The starting design is a helical minibinder of 94 residues, set against L-dopachrome isomerase from Schizopora paradoxa. The structures and outcomes described here are all predictions from a computer model, and none has been checked by measurement.

Target sequence: MPFIQLETNIKVEDSKTLVTKLSKLSSRLLGRPESLILVKYTHNEALCFDGTFEPAFCLQAASLGDFSPEKNPGLIAEYTAFLKENLPGADDKRGFVVFHDPGPDSIGFTGTTIAQLLKKAKEGSQ

Starting binder sequence: SRKEEEQLRRLQELYRALERRDERAVQRVIEEADPDTLLLFIVLVPAYYYEEGPNDGDPEFNRFIKEIQDELFALYEERKRERRRRRRRRRRRR

Structure prediction before any mutation:
């Protein structure tokens, strides 16, 4: 269920390879199969940090139950290392890595919320 | 559909096993599931933890859930590889 969004003003020649690597990294870091991982890369030349258009990035990851104060520093370090290695000219002082846990009522799969799937599983004493 | 009804019954079996903290029942349910059903289990377990887990933190419960998540991931990946290998064998026999 992880949804990984990378937005950057850094142009990447082979963006499909980039997202494939990011998908595999996310599977390893979050312990989810790639079949549940959605990855988006967006090149935005107008991405602005510190009032300038020098190299910058924002990586956002949304996932249910994968983030905590205990886990997040390590996850951020791994994602930051990935960005520095794969985005030419990336500077870890010019971007953010942001995690979001939407909760089971605010994430859907197979046409319903995860909370509804759980509710149906709970009700099925029948 | 019949497939959806069967998947729901499997989710219900997993839910009951989680509620009882019955490790053997969980293992049986996940071992019997096809890959599409395992994917739904991988979705269900974190939702169960989030909504139904103890409010005050419980290291033993957290360990129980973590072990199930790891097993589901490993088993799902194994069964995907087995399906791929069987499809390649059929092609070579032609």
């Amino acid at each position: 269920m992880p949804f990984i969004q990378l937005e950057t003003n850094i142009k990447v020649e082979d963006s499909k390879t980039l997202v494939t690597k990011l998908s595999k990294l996310s599977s390893r870091l979050l312990g989810r199969p790639e079949s549940l991982i959605l990855v988006k890369y967006t090149h935005n030349e107008a991405l602005c940090f510190d009032g300038t258009f020098e190299p910058a990035f924002c990586l956002q990851a949304a996932s249910l139950g994968d983030f905590s104060p205990e886990k997040n520093p390590g996850l951020i370090a791994e994602y930051t290392a990935f960005l520095k290695e794969n985005l030419p000219g990336a500077d870890d002082k010019r971007g953010f890595v942001v995690f979001h846990d939407p909760g089971p009522d605010s994430i859907g799969f197979t046409g319903t919320t995860i909370a509804q799937l759980l509710k149906k599983a709970k009700e099925g004493s029948q | 559909s019949r497939k959806e009804e069967e998947q729901l019954r499997r989710l219900q079996e997993l839910y009951r096993a989680l509620e009882r903290r019955d490790e053997r029942a969980v293992q049986r349910v996940i071992e019997e599931a096809d890959p599409d059903t395992l994917l739904l289990f991988i979705v269900l377990v974190p939702a169960y933890y989030y909504e139904e887990g103890p409010n005050d933190g419980d290291p033993e419960f957290n360990r129980f859930i973590k072990e199930i998540q790891d097993e589901l991931f490993a088993l799902y990946e194994e069964r995907k590889r087995e399906r791929r290998r069987r499809r390649r064998r059929r092609r070579r026999r032609r």

Binder helix 1 lies along the target's C-terminal helix, around Lys120 to Lys122. Helix 3 covers a largely hydrophobic surface that includes target Leu36, Leu64, Phe109, Ile114 and Leu118, and helix 4 rests on the target loop from Gly31 to Ser35. Each round makes its swaps in the parent sequence, meaning the best binder so far, and is compared with it.

The first round tries Tyr76His in helix 4, where the tyrosine packs on target Pro33 and Ser35 and hydrogen-bonds to the serine. With Tyr76His, the binder is predicted to bind just as tightly. Histidine keeps these contacts, probably because it too is a flat ring with a polar edge. The parent sequence is unchanged.

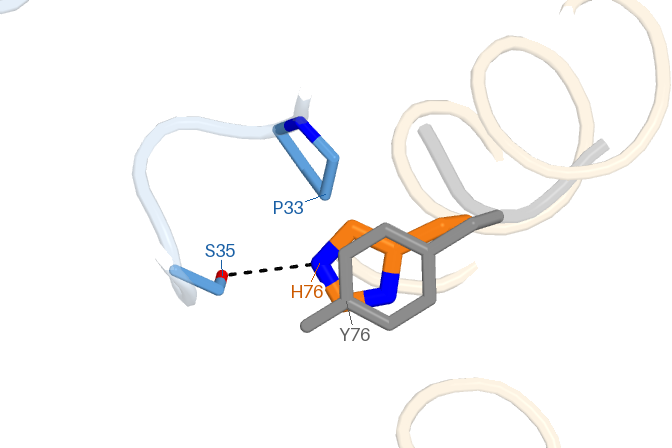
Tyr76His beside target Pro33 and Ser35, with the old side chain in gray, the new one in orange and target residues in blue. The close-ups each come from a single predicted structure, whose polar contacts are dashed; a bond that most other predictions lack is treated as absent in the text.

Next comes Gln69Glu, at a helix 4 residue that only grazes target Arg32. In the model, this variant engages the target about as strongly as the parent sequence does. Glu69 forms a salt bridge with Arg32, but an exposed ion pair may barely repay the cost of shedding water. The swap is not kept.

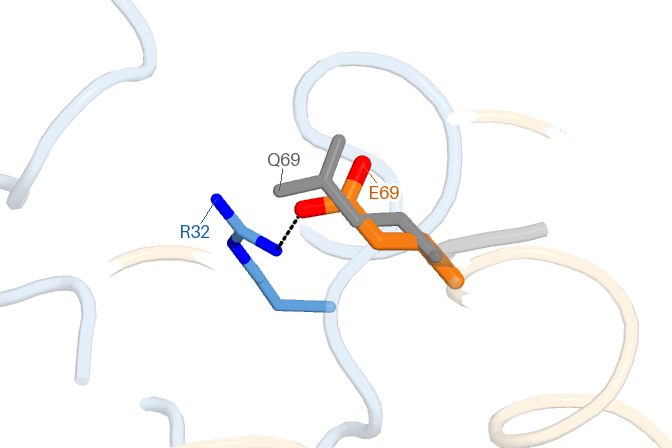
Gln69Glu with target Arg32.

The third round combines Leu11His in helix 1 with Pro46Asp in helix 3. Leu11 brushes target Ala121, and Pro46 packs on target Leu64. The pair reads as a predicted gain for binding. His11 still only brushes Ala121, while Asp46 trades the leucine contact for a salt bridge with target Arg32. Binder Leu39, Leu40 and Tyr50 also pick up packing on target Ser35, Phe109 and Gly65, respectively. The salt bridge, or a better-seated helix 3 once the proline is gone, could explain the gain, though this round cannot separate the swaps. Both enter the parent sequence.

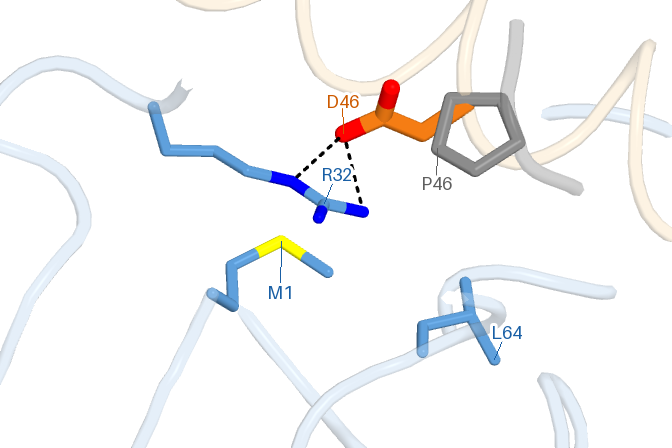
Pro46Asp among target Met1, Arg32 and Leu64.

Round four tries Gln69Lys, at a glutamine that now has no steady contact with the target. Carrying Gln69Lys, the binder is expected to attach more firmly. The contacts do not explain this: the lysine merely places a positive charge near target Arg32, which is itself positive. Lys69 joins the parent sequence.

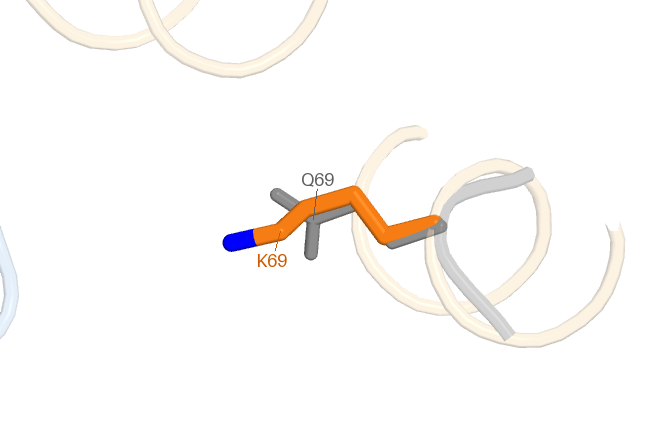
Gln69Lys, with no target residue close enough to draw.

Arg16Ala and Phe73Met are then made together. Arg16 in helix 1 hydrogen-bonds to the backbone of target Gly124, and Phe73 in helix 4 lies across target Gly31, Arg32 and Pro33. If both are engineered in, the target is predicted to find the binder an essentially unchanged partner. Ala16 loses the hydrogen bond and just reaches target Ser125, while Met73 covers the same stretch of loop. A flexible hydrophobic chain apparently can stand in for the ring, and the bond to the target's tail seems to add little. Neither swap is kept.

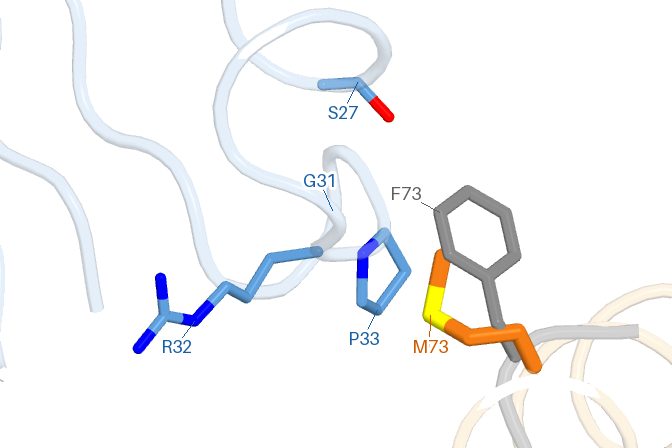
Phe73Met against target Ser27, Gly31, Arg32 and Pro33.

Round six pairs Phe73Tyr with Tyr76Arg, changing both the ring over target Gly31 to Pro33 and the ring that packs on Pro33 and bonds to Ser35. Here the swaps lower predicted binding sharply. Tyr73 leaves Gly31 and Arg32 for Pro33 and Ser35, and Arg76 keeps the hydrogen bond but none of the packing. Binder Ile42 also loses target Pro33 and Leu36, and binder Lys80 loses its bond to Ser35. The fit around the whole loop seems disturbed, whether by the added hydroxyl, the arginine or both. The parent sequence stands.

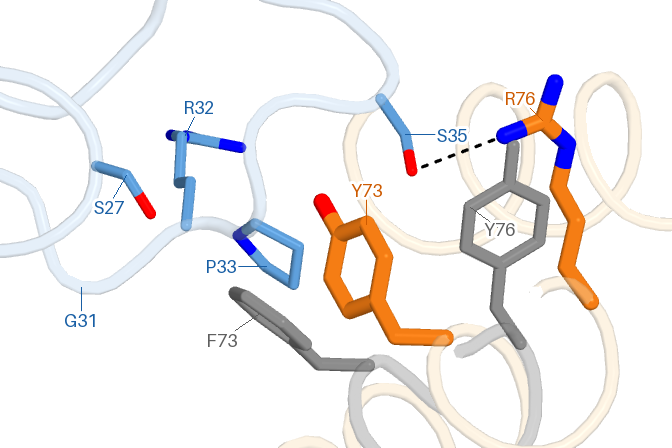
Phe73Tyr and Tyr76Arg with target Ser27, Gly31, Arg32, Pro33 and Ser35.

In helix 1, the next round makes Gln12Tyr and Tyr15Gln. Gln12 hydrogen-bonds to the backbone of target Lys120 and packs on Ala121 and Gly124, while Tyr15 covers target Leu118, Ala121 and Lys122. With these swaps, the modelled binder holds the target far less tightly. Tyr12 keeps the packing without the bond, and Gln15 gives up Leu118 and reaches Ser125. Binder Glu51 leaves target Pro104 and pairs with Lys122. Taking an aromatic cover off a hydrophobic residue is a plausible cause, but the swaps are not tested apart, and both are dropped.

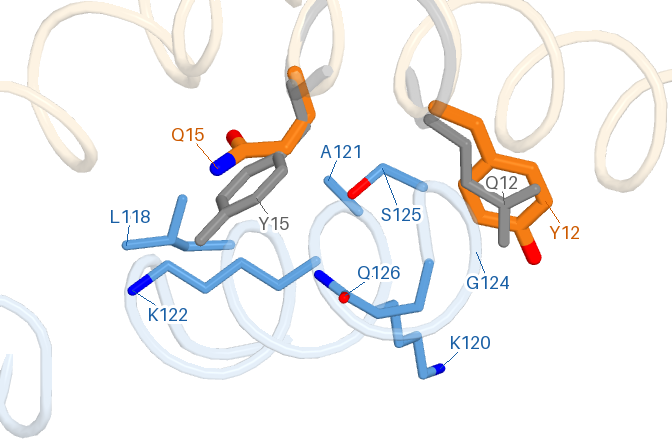
Gln12Tyr and Tyr15Gln along target Leu118, Lys120, Ala121, Lys122, Gly124, Ser125 and Gln126.

Round eight is Lys80Thr, at a helix 4 lysine that hydrogen-bonds to target Ser35. The variant is computed to engage the target about as strongly as the parent sequence. The shorter threonine makes no steady contact, which suggests that this peripheral bond is worth little. Lys80 stays.

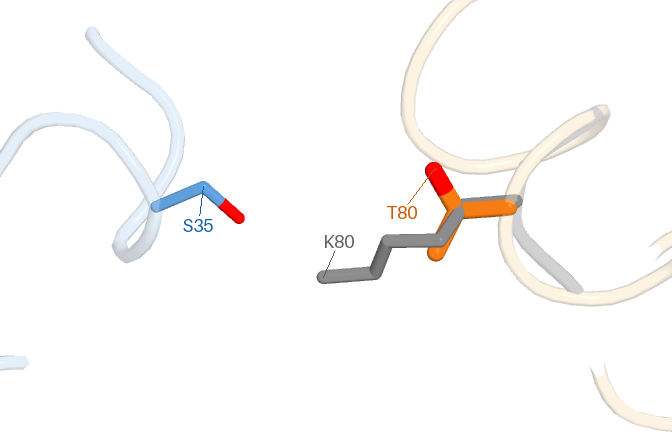
Lys80Thr near target Ser35.

His11Leu is next, together with Arg16Ala. His11 skims target Ala121, and Arg16 bonds to the backbone of target Gly124. By the prediction, the pair is a non-event for binding. Leu11 lightly touches Leu117 and Ala121, and Ala16 grazes Ser125. Binder Val43 gains target Leu117, while binder Leu40 loses Phe109. Since restoring the leucine has no evident cost, Pro46Asp looks the likelier source of the third round's gain. The parent sequence keeps His11 and Arg16.

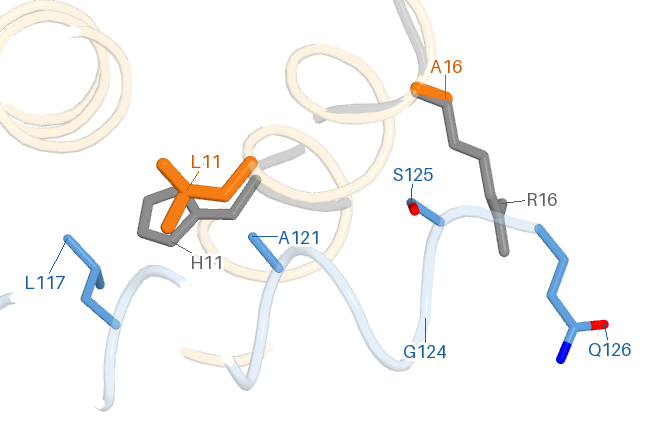
Arg16Ala and His11Leu near target Leu117, Ala121, Gly124, Ser125 and Gln126.

Round ten makes Leu39Glu and Ala47Glu in helix 3. Leu39 packs on target Ser35 and Leu36, and Ala47 sits against target Leu118. Carrying both, the binder is predicted to attach far less firmly. The model cannot place it on the target with confidence, so no new contacts can be described. Pressing charged groups against leucines would be costly, and the alanine's site may lack room for a long side chain, but either swap could be responsible. Both are discarded.

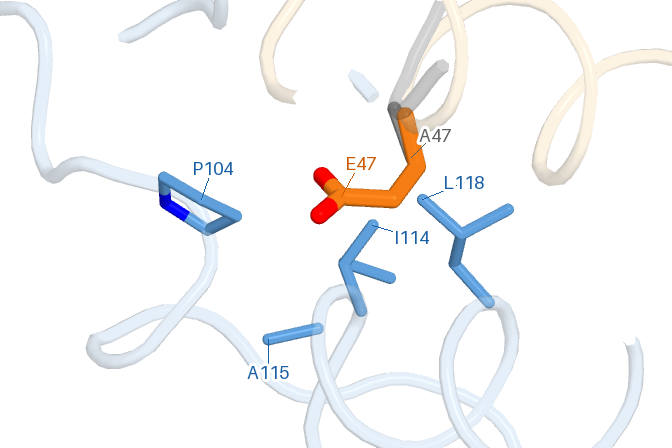
Ala47Glu with target Pro104, Ile114, Ala115 and Leu118.

Tyr76His returns, now in a parent sequence with His11, Asp46 and Lys69, where the tyrosine still packs on target Pro33 and Ser35 and bonds to the latter. With it built in, the target is expected to find the binder much the same partner. This time histidine touches only Pro33, hinting that a ring on the proline matters more than the bond to the serine. Tyr76 remains.

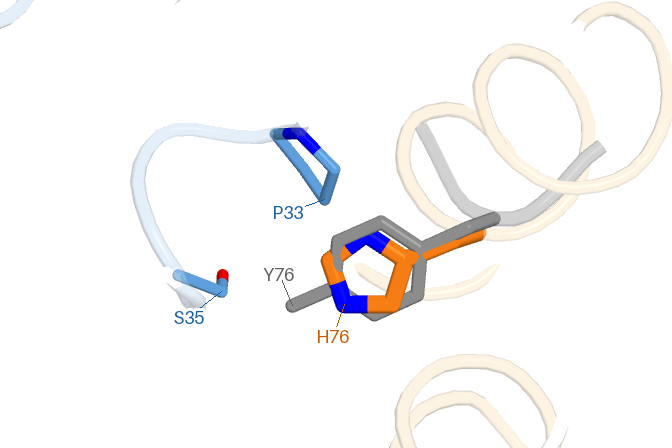
Tyr76His next to target Pro33 and Ser35.

Round twelve tries Glu31Arg in binder helix 2, at a residue with no steady target contact. Here the swap keeps predicted binding steady. Arginine finds no partner either, so the charge reversal is probably too remote to matter, and it is not adopted.

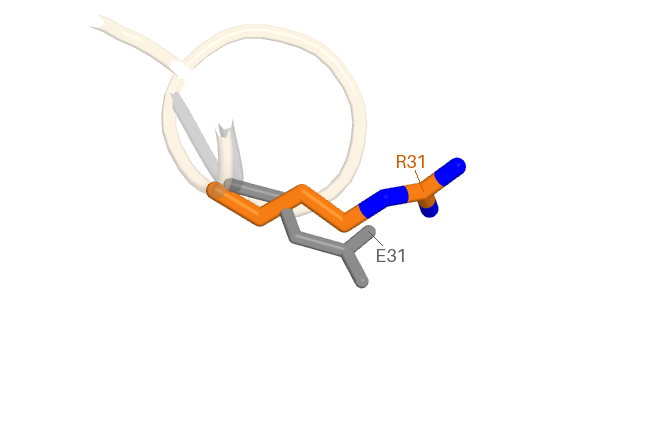
Glu31Arg, with no target residue within drawing range.

Gln12Glu and Phe73Trp follow. Gln12 bonds to the backbone of target Lys120 and packs on Ala121 and Gly124, and Phe73 covers target Gly31 to Pro33. With both, the binder appears in the model to bind just as tightly. Glu12 stays on Gly124 and bonds to the backbone of Ser125 instead, while Trp73 retains the loop contacts. Binder Leu8 gains target Gly124 and Ser125, His11 settles onto target Ala121, and Lys80 loses its bond to Ser35. The target's tail seems adaptable, and the loop evidently has room for a larger ring. Neither swap goes forward.

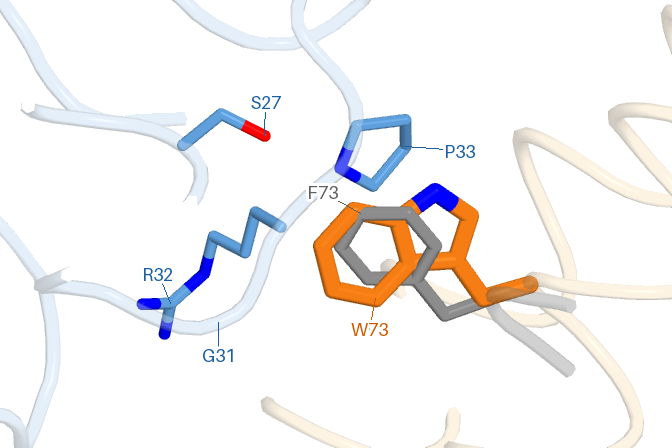
Phe73Trp over target Ser27, Gly31, Arg32 and Pro33.

Round fourteen combines Tyr50Ile and Tyr76Gly. Tyr50 in helix 3 packs on target Leu64, Gly65, Asp101, Gly103 and Pro104 and hydrogen-bonds to Asp101, while Tyr76 rests on target Pro33 and Ser35. This variant is predicted to engage the target less strongly than the parent sequence. Ile50 retains only Leu64 and Pro104, and Gly76 has no steady contact. Binder Gln12, Val43 and Lys80 also lose their contacts with target Lys120, Phe109 and Ser35, respectively. Lost packing at either site could account for the decline, and glycine may also loosen helix 4. Both tyrosines stay.

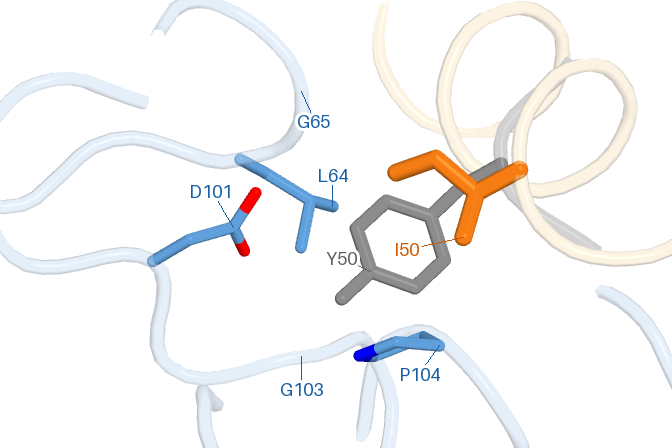
Tyr50Ile among target Leu64, Gly65, Asp101, Gly103 and Pro104.

Arg2Ala changes the start of helix 1, where the arginine has no steady contact with the target. In the computed comparison, it is neutral for binding. Alanine makes no contact either. Binder Gln12 loses its bond to target Lys120 without evident cost, which suggests that bond is dispensable. The parent sequence is unchanged.

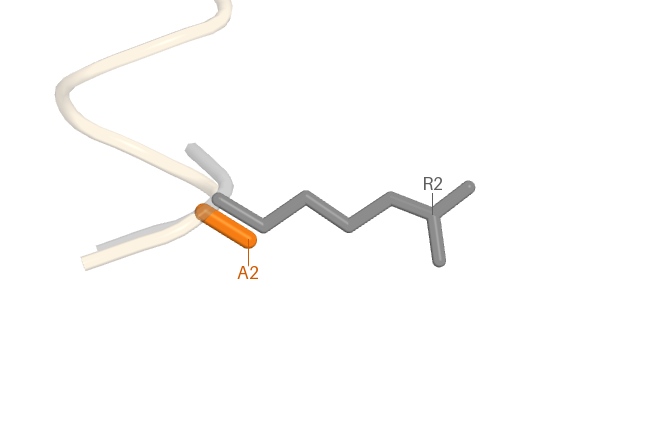
Arg2Ala, with no target residue near enough to show.

Round sixteen makes Arg16Ser and Lys80Leu, at residues that hydrogen-bond to the backbone of target Gly124 and to target Ser35, respectively. Carrying them, the binder is expected to attach with about equal firmness. Ser16 only grazes Ser125, and Leu80 only grazes Ser35. As earlier swaps at both positions suggest, water can probably replace these edge bonds at little cost. The pair is not kept.

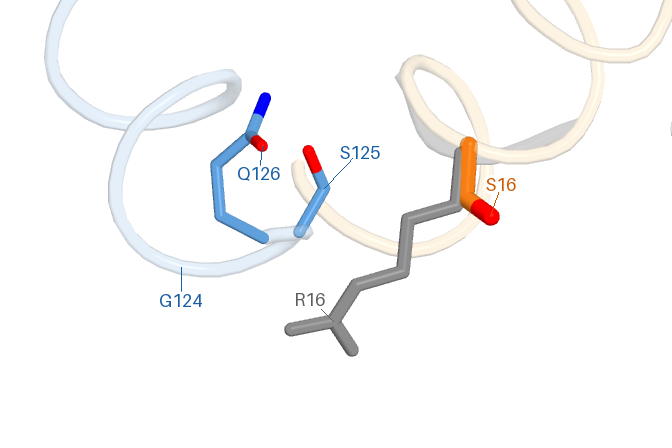
Arg16Ser near target Gly124, Ser125 and Gln126.

Tyr48Asn is then paired with Tyr76Glu. Tyr48 in helix 3 packs on target Leu118, and Tyr76 packs on target Pro33 and Ser35, bonding to the serine. If these are engineered in, the target is predicted to find the binder a much looser partner. Asn48 hardly reaches Leu118, whereas Glu76 keeps the tyrosine's contacts. Binder Glu51 leaves target Pro104 and takes over the salt bridge to Lys122 from binder Glu52, and binder Lys80 switches from target Ser35 to Glu34. Uncovering Leu118 would echo the round with Tyr15Gln, though a charge against Pro33 may also hurt. Both swaps are dropped.

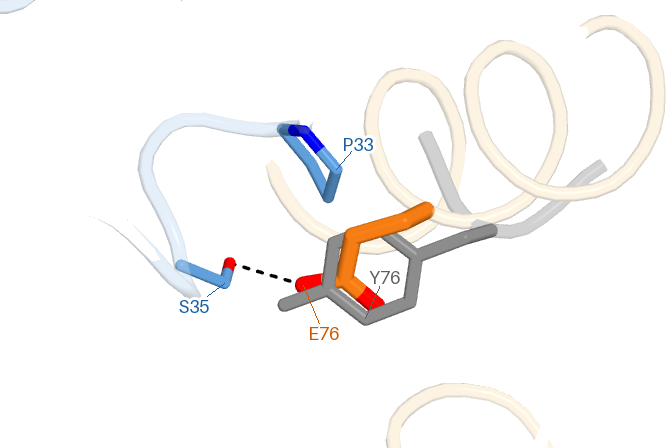
Tyr76Glu beside target Pro33 and Ser35.

The best design overall is the parent sequence from round four, carrying Leu11His, Pro46Asp and Gln69Lys. Its predicted binding is far better than that of the starting design, and its interface is modelled with confidence.

Final binder sequence: SRKEEEQLRRHQELYRALERRDERAVQRVIEEADPDTLLLFIVLVDAYYYEEGPNDGDPEFNRFIKEIKDELFALYEERKRERRRRRRRRRRRR

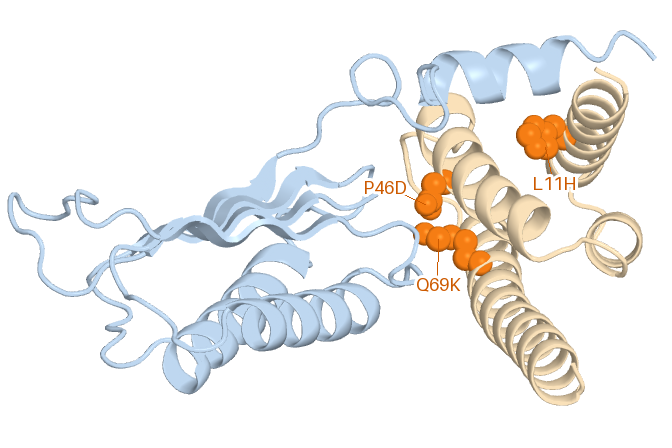
The whole final complex, with the target in pale blue, the binder in pale orange and the side chains that differ from the start as orange spheres.

For this target, the predictions favor a hydrophobic face on binder helix 3, with Leu39, Ile42 and Val43 around target Leu36, and a small Ala47 joining the rings of Tyr15 and Tyr48 over target Leu118. They favor Tyr50 reaching from target Leu64 to Asp101, and an aspartate at binder position 46 to meet target Arg32. Lysine is preferred at position 69, for reasons the contacts leave open. Against the target's Gly31 to Ser35 loop, position 73 accepts phenylalanine, methionine or tryptophan, and position 76 accepts tyrosine or histidine. Binder positions 2, 11, 16, 31 and 80 look tolerant.

The changes to avoid are known only in pairs: glutamates at binder positions 39 and 47, Tyr73 with Arg76, and pairs that replace Tyr15, Tyr48 or Tyr50 with a smaller side chain. Overall, the predictions favor keeping the target's leucines and Pro33 covered over preserving hydrogen bonds at the edge of the site.